# Minibinder mutants against a bacterial HPt domain

The target was a bacterial HPt domain-containing protein.

Target sequence: MNSELDLSYLEEVTGGSSEMIVEMLRLFVKDTPDQLSNLEKNVKDGDWDAVRAEAHKLKPTFQYVGMDDTHMLVADLETKARNREQIERMPELVESIKRNFNEALTSFEIKIKELSS

Starting binder: MSAQLRRVVRKLEESEDPDDLDDFRDYLAYLYRSYIEKRFRDSPAALDRLLGQLDDVVAALSAAADAGDALGFVLIQHGFSYEIQRVAREVAAQ

A model of the two together, with the target as the first chain:
């Protein structure tokens, strides 16, 4: 299901410019690991305001790159942190978000190489 | 309107969180700014022009987000992306 990336948002916001798509994908790949680490740390620390704030920033990033399932997991995490609900499920959400990102990394790197030629 | 554009607009319209367009605007502004600053760093007039235009684009995206106008929101981005490409071609022709 993720063997082919859905880059339709990036294509529309860049007018199909491969150069722009590549740079936006590079930013996503560069920035996201640290954001996920911060999210994980804040969940472990029980800092629900920080979890909400980090999840809030992450929501559009996954949507822009076509990771809709992951976007929904991040939105769920934000809601739980905002409402202080189902706290015990947050570590599982973070692990699912991380797994989805890590599984998609190779596909993003391949796409960047294809578009950089 | 292309099928891809309709799909993108529909995804934005189906969002249940009223802040989703604001979140998109903020991330888009970051992406555009990062690209423009890198791509045009050696072309100060183009850089200044596009960063000034980006401020206007952010304001227009904010108005579209406030109105819940997903189509307008995407079309504003579409238009700015063409402007960026046009300026890149102008710089390359120098």
């Amino acid at each position: 299901m993720n063997s082919e990336l859905d880059l339709s948002y990036l294509e529309e916001v860049t007018g199909g410019s491969s150069e722009m798509i590549v740079e936006m994908l590079r930013l996503f790949v560069k920035d996201t690991p640290d954001q996920l680490s911060n999210l994980e740390k804040n969940v472990k620390d029980g800092d629900w305001d920080a979890v909400r704030a980090e999840a809030h920033k992450l929501k559009p990033t996954f949507q822009y790159v076509g990771m809709d399932d992951t976007h929904m997991l991040v939105a769920d995490l934000e809601t739980k942190a905002r409402n202080r609900e189902q706290i015990e499920r947050m570590p599982e959400l973070v692990e699912s978000i991380k797994r989805n990102f890590n599984e998609a990394l190779t596909s993003f790197e391949i796409k960047i190489k294809e578009l950089s030629s | 309107m292309s099928a891809q554009l309709r799909r993108v607009v529909r995804k934005l319209e189906e969002s249940e969180d009223p802040d989703d367009l604001d979140d998109f605007r903020d991330y888009l502004a970051y992406l555009y700014r990062s690209y423009i600053e890198k791509r045009f760093r050696d072309s100060p007039a183009a850089l200044d022009r596009l960063l000034g235009q980006l401020d206007d684009v952010v304001a227009a995206l904010s108005a579209a987000a406030d109105a819940g106008d997903a189509l307008g929101f995407v079309l504003i981005q579409h238009g700015f992306s063409y402007e960026i490409q046009r300026v890149a071609r102008e710089v390359a022709a120098q």

All structures and binding effects described here were computed rather than measured, and could be mistaken.

## 1. F24L/H78A

Binder F24 lay against target Y9, Q63 and Y64, while H78 grazed target E12 and G15. With F24L/H78A, the binder was predicted to bind more tightly than the start, and this mutant became the baseline.

L24 nestled against target P60, Q63 and Y64, and A78 stayed marginal. Leucine may have fitted this patch better than a rigid ring, although neither mutation was tested alone.

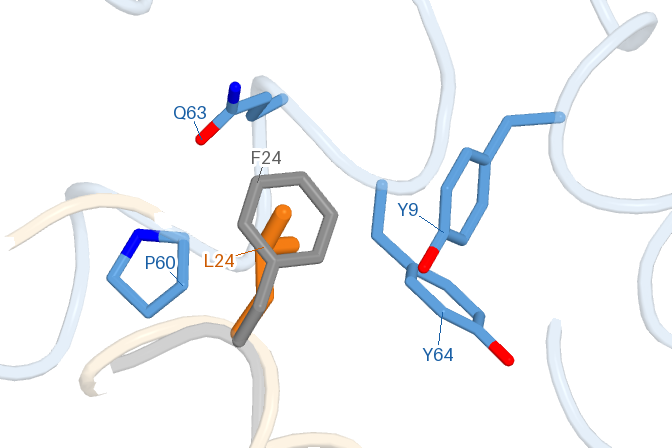
F24L, with the old side chain in gray, the new in orange, and target Y9, P60, Q63 and Y64 in blue. These views use one predicted model apiece and draw its polar contacts as dashes; the text counts only contacts that most of the models share.

## 2. D17P/L31A

Binder D17, in a loop, formed a salt bridge with target K59, and L31 in helix 2 covered target M24, L27 and Y64. The mutant's predicted binding was judged far worse than the baseline's.

No reliable bound arrangement emerged. Removing a charge pair and a hydrophobic anchor together probably cost too much.

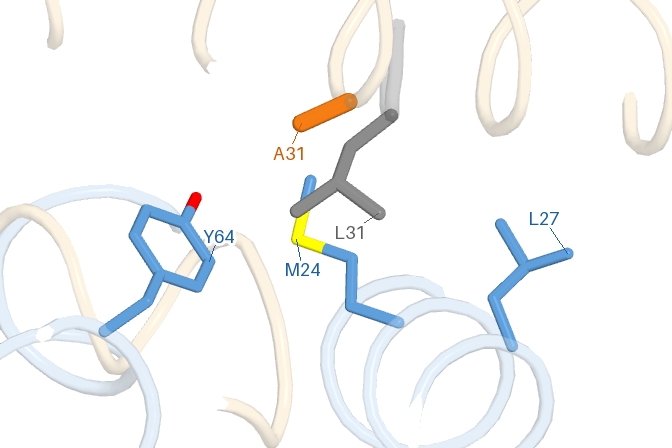
L31A overlaid on the baseline's pose, with target M24, L27 and Y64.

## 3. L24V/Y32R

Binder L24 touched target P60, Q63 and Y64, and Y32 rested on target M20 and M24. Swapping in L24V/Y32R gave a far weaker predicted binder.

V24 touched target Y9 and Y64 but missed P60 and Q63. R32 hydrogen-bonded to the target's V13 backbone and left both methionines, which presumably suited a ring better than a charge.

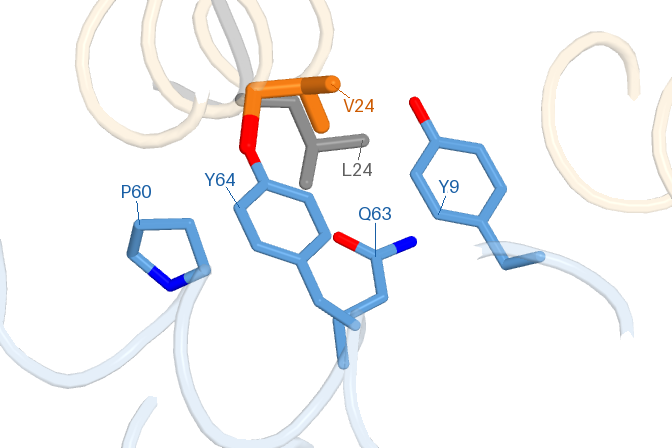
L24V beside target Y9, P60, Q63 and Y64.

## 4. L5N/L24T

Binder L5 in helix 1 leaned on target E12, and L24 spanned target P60, Q63 and Y64. Against the target, this mutant was predicted to perform worse than the baseline.

N5 hydrogen-bonded to target E12, while T24 retained only Y64. Threonine was probably too short and polar to replace leucine.

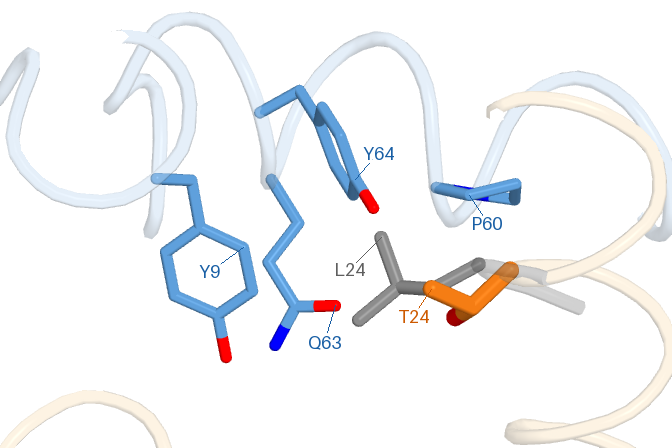
L24T beside target Y9, P60, Q63 and Y64.

## 5. K11A/V74G

Binder K11 formed salt bridges with target D6 and D68, while V74 brushed target Y9, E12 and V13. This pair of mutations fell far below the baseline in predicted binding.

A11 only grazed target Y9, and G74 made no lasting contact. The lost salt bridges were a likely cause, though glycine may also have destabilized helix 4.

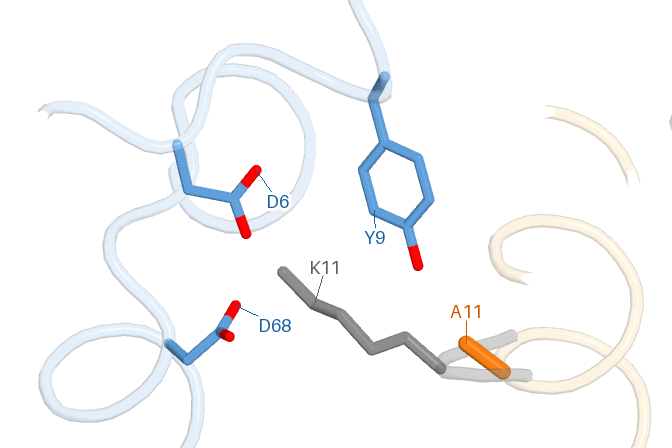
K11A with target D6, Y9 and D68.

## 6. D17Y/Y27D

Binder D17 paired with target K59, and Y27 lay across target P60, T61 and Y64. With D17Y/Y27D, the binder was predicted to bind far more loosely.

Y17 met target H71 instead, and D27 offered just a hydrogen bond to target T61. These were probably poor substitutes for a salt bridge and broad aromatic packing.

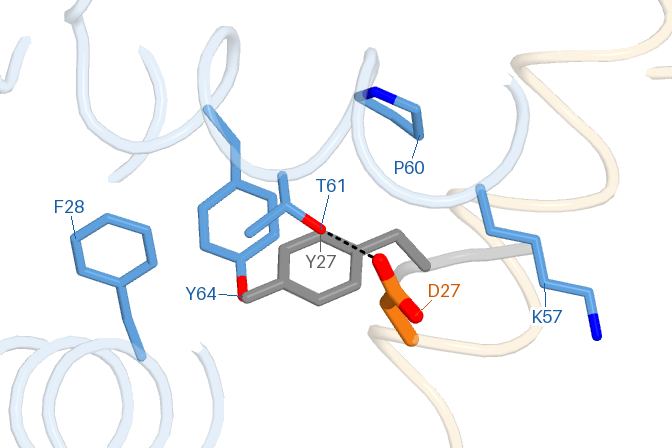
Y27D with target F28, K57, P60, T61 and Y64.

## 7. L31F/A78V

Binder L31 contacted target M24, L27 and Y64, while A78 skimmed target E12 and V13. Compared with the baseline, the mutant's computed binding was worse.

F31 exchanged target Y64 for E23, V78 pressed on target V13, and binder Q4 and L5 lost contacts. The added bulk may have nudged the binder out of position.

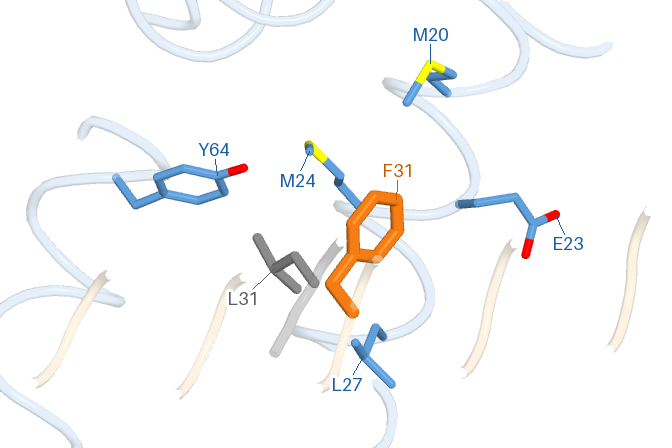
L31F among target M20, E23, M24, L27 and Y64.

## 8. S81Q/Q85Y

In binder helix 4, S81 and Q85 hydrogen-bonded to the target backbone at V13 and T14 respectively, and S81 also touched target T14 and M20. Introducing S81Q/Q85Y left a far weaker predicted binder.

The mutant could not be placed with confidence. Larger side chains may have crowded this close approach to the target backbone.

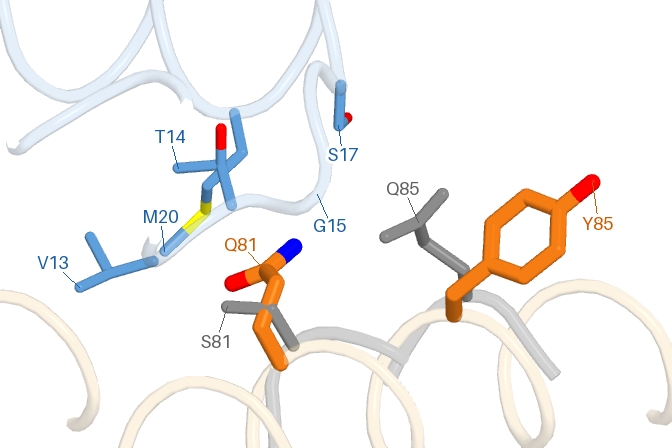
S81Q/Q85Y near target V13, T14, G15, S17 and M20.

## 9. L12M/Y32I

Binder L12 sat against target Y9, and Y32 against target M20 and M24. In the prediction, this mutant performed far worse than the baseline.

Its binding geometry was uncertain, so contacts could not explain the loss. Isoleucine may have lacked tyrosine's reach, but L12M could also have contributed.

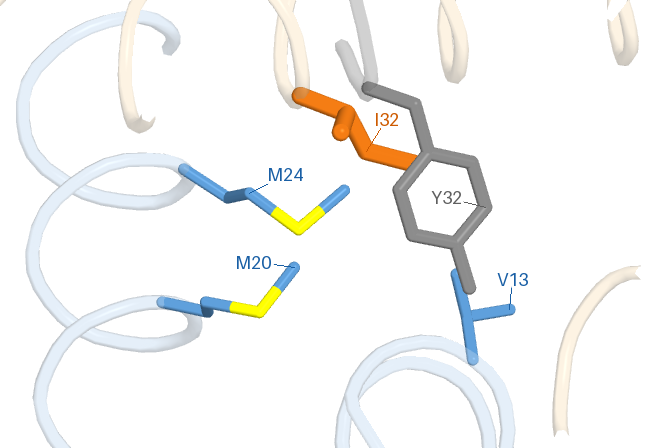
Y32I with target V13, M20 and M24.

## 10. Y32N/Y35K

Binder Y32 covered target M20 and M24, while Y35 lay along target E19, M20 and E23 and hydrogen-bonded to E19. The double mutation was predicted to underperform the baseline by a wide margin.

No dependable complex was obtained. Replacing both rings with polar side chains likely stripped the cover from target M20.

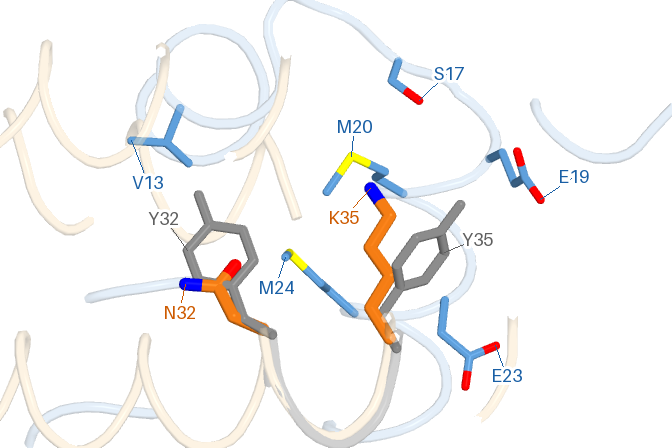
Y32N/Y35K overlaid on the baseline's pose, with target V13, E19, M20, E23 and M24.

## 11. L5H/L24I

Binder L5 touched target E12, and L24 touched target P60, Q63 and Y64. With L5H/L24I, modelled binding was far looser.

H5 kept target E12 and added a hydrogen bond to it, but I24 held only Y64. Like valine and threonine, isoleucine branches next to the backbone, which suggested that shape mattered here as well as hydrophobicity.

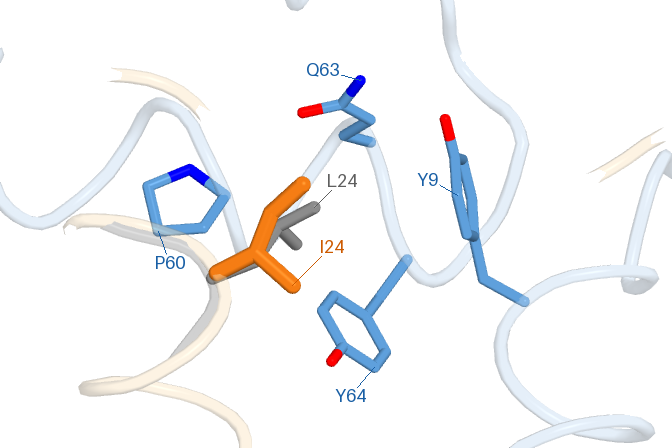
L24I beside target Y9, P60, Q63 and Y64.

## 12. D17P/L24Y

Binder D17 bridged to target K59, and L24 occupied the target's P60, Q63 and Y64 patch. Set against the baseline, the mutant's predicted binding was far worse.

Y24 kept those partners and hydrogen-bonded to Q63, but P17 had no stable contact, and binder L12 left target Y9. The missing salt bridge, a stiffened loop or the larger ring could each have been responsible.

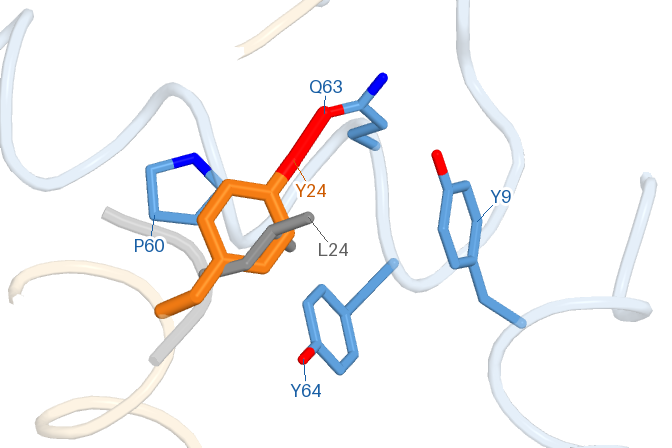
L24Y beside target Y9, P60, Q63 and Y64.

## 13. Y35F/Q77A

Binder Y35 lay along target E19, M20 and E23, hydrogen-bonding to E19. Binder Q77 hydrogen-bonded to target Y9 and touched V13. Swapping in Y35F/Q77A produced a stronger predicted binder, which became the baseline.

Both new residues kept the packing without the hydrogen bonds, and binder V8, K11 and L24 gained contacts. The lost bonds may have been worth little in competition with water, but the two mutations' effects could not be separated.

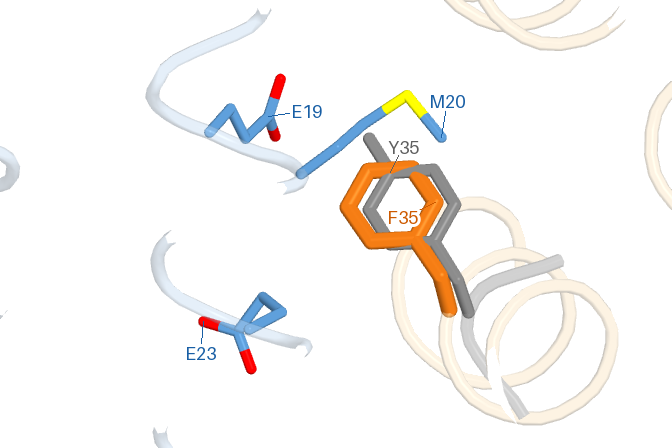
Y35F with target E19, M20 and E23.

## 14. D23H/L31Y

Binder D23 formed a salt bridge with target K59, hydrogen-bonded to H56 and touched P60. Binder L31 sat on target M24 and L27. This mutant was predicted to perform far worse than the new baseline.

H23 kept target H56 and P60 but lost K59. Y31 shifted toward target M20 and E23, and binder Y27 lost target P60 and T61. Lost charge pairing and crowding along helix 2 were both plausible causes.

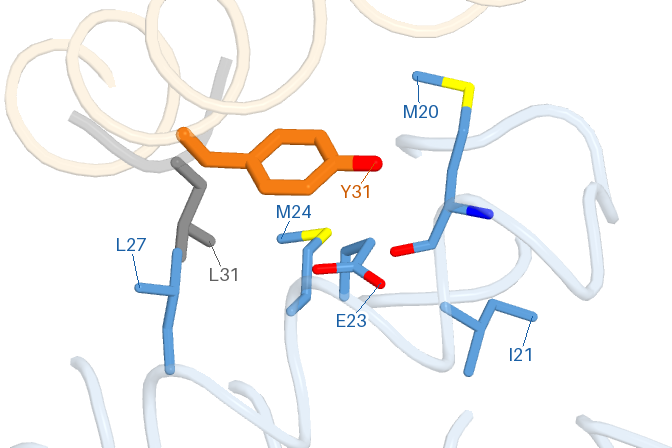
L31Y among target M20, I21, E23, M24 and L27.

## 15. L24I/A77F

Binder L24 contacted target P60, Q63 and Y64, with a backbone hydrogen bond to Y64, while A77 touched target V13. These mutations trailed far behind the baseline in computed binding.

F77 still met target V13, but I24 merely brushed P60. Isoleucine again seemed a poor fit, although the bulk of F77 may have added to the loss.

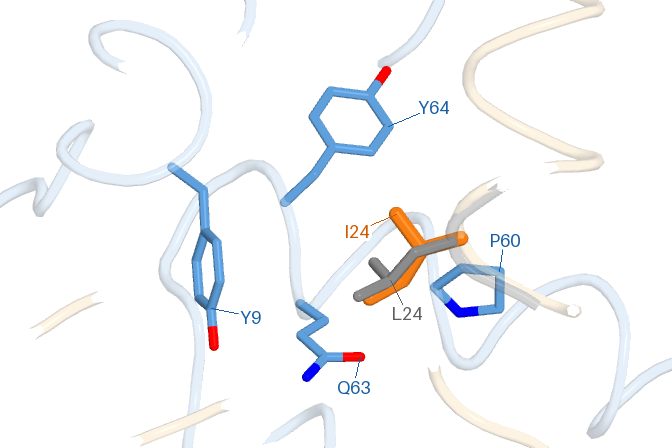
L24I with target Y9, P60, Q63 and Y64.

## 16. K11E/F35N

Binder K11 touched target Y9 and paired with D68, and F35 covered target E19, M20 and E23. With K11E/F35N, the binder was expected to hold the target far more loosely.

No trustworthy placement was found. Glutamate probably repelled target D6 and D68, while asparagine would have supplied little of the ring's packing surface.

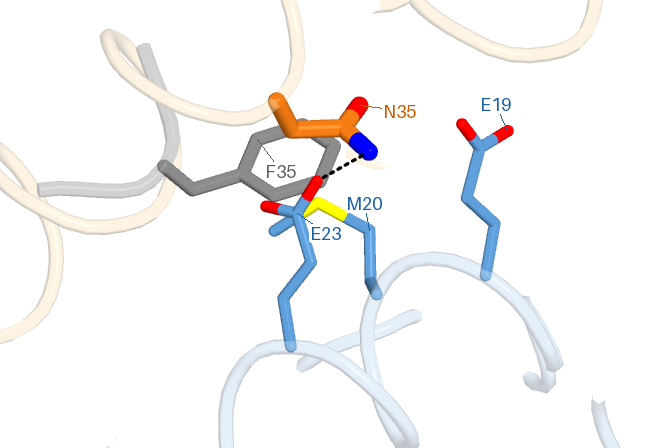
F35N with target E19, M20 and E23.

## 17. L28G/A77Q

Binder L28 in helix 2 and A77 in helix 4 both rested on target V13. The mutant's predicted binding was judged better than the baseline's, and both mutations were kept.

G28 only grazed target Y64, while the restored Q77 hydrogen-bonded to target Y9 and Y64 and still touched V13. Binder K11 regained its salt bridge with target D6. Removing leucine may have made room for glutamine to reach both tyrosines, though neither mutation was isolated.

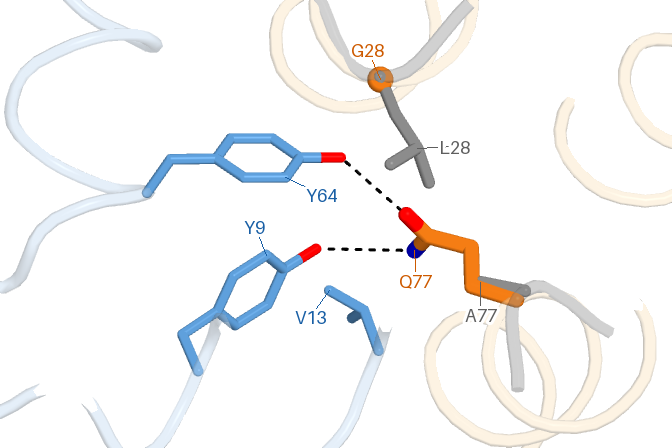
L28G/A77Q with target Y9, V13 and Y64.

## What this target wanted from a binder

The best design was mutant 17, which differed from the start by F24L/L28G/Y35F/H78A. It was predicted to bind far better than the start, with a confidently modelled interface.

Final binder: MSAQLRRVVRKLEESEDPDDLDDLRDYGAYLYRSFIEKRFRDSPAALDRLLGQLDDVVAALSAAADAGDALGFVLIQAGFSYEIQRVAREVAAQ

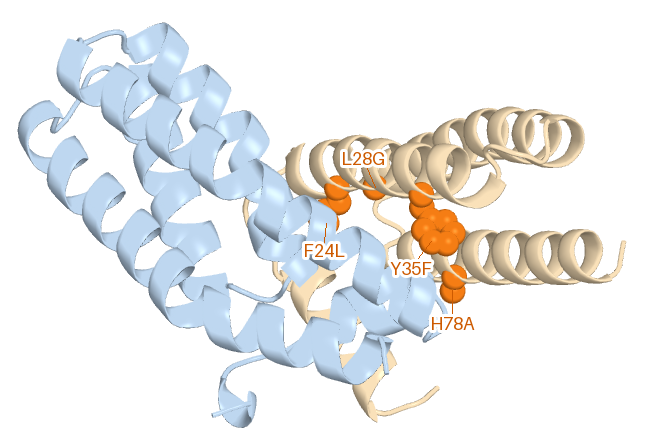
The final complex, with the target pale blue, the binder pale orange and side chains that differ from the start as orange spheres.

Because mutations came in pairs, preferences at single positions remained inferences. The predictions favored a hydrophobic face on binder helix 2: leucine at 24 and tyrosine at 27 against target P60 and Y64, leucine at 31 against target M24 and L27, and aromatic rings at 32 and 35 over target M20.

Around that face, they favored complementary charges, with binder K11 facing target D6 and D68, and binder D17 and D23 facing target K59. Binder helix 4 supplied hydrogen bonds, from S81 and Q85 to the target backbone and from Q77, when combined with G28, to target Y9 and Y64.

The predictions argued against mutants with valine, threonine, isoleucine or a ring at binder position 24, alanine or a ring at 31, or extra bulk at 81 and 85. They also disfavored those that gave up the rings at 27, 32 or 35, or the charges at 11, 17 or 23.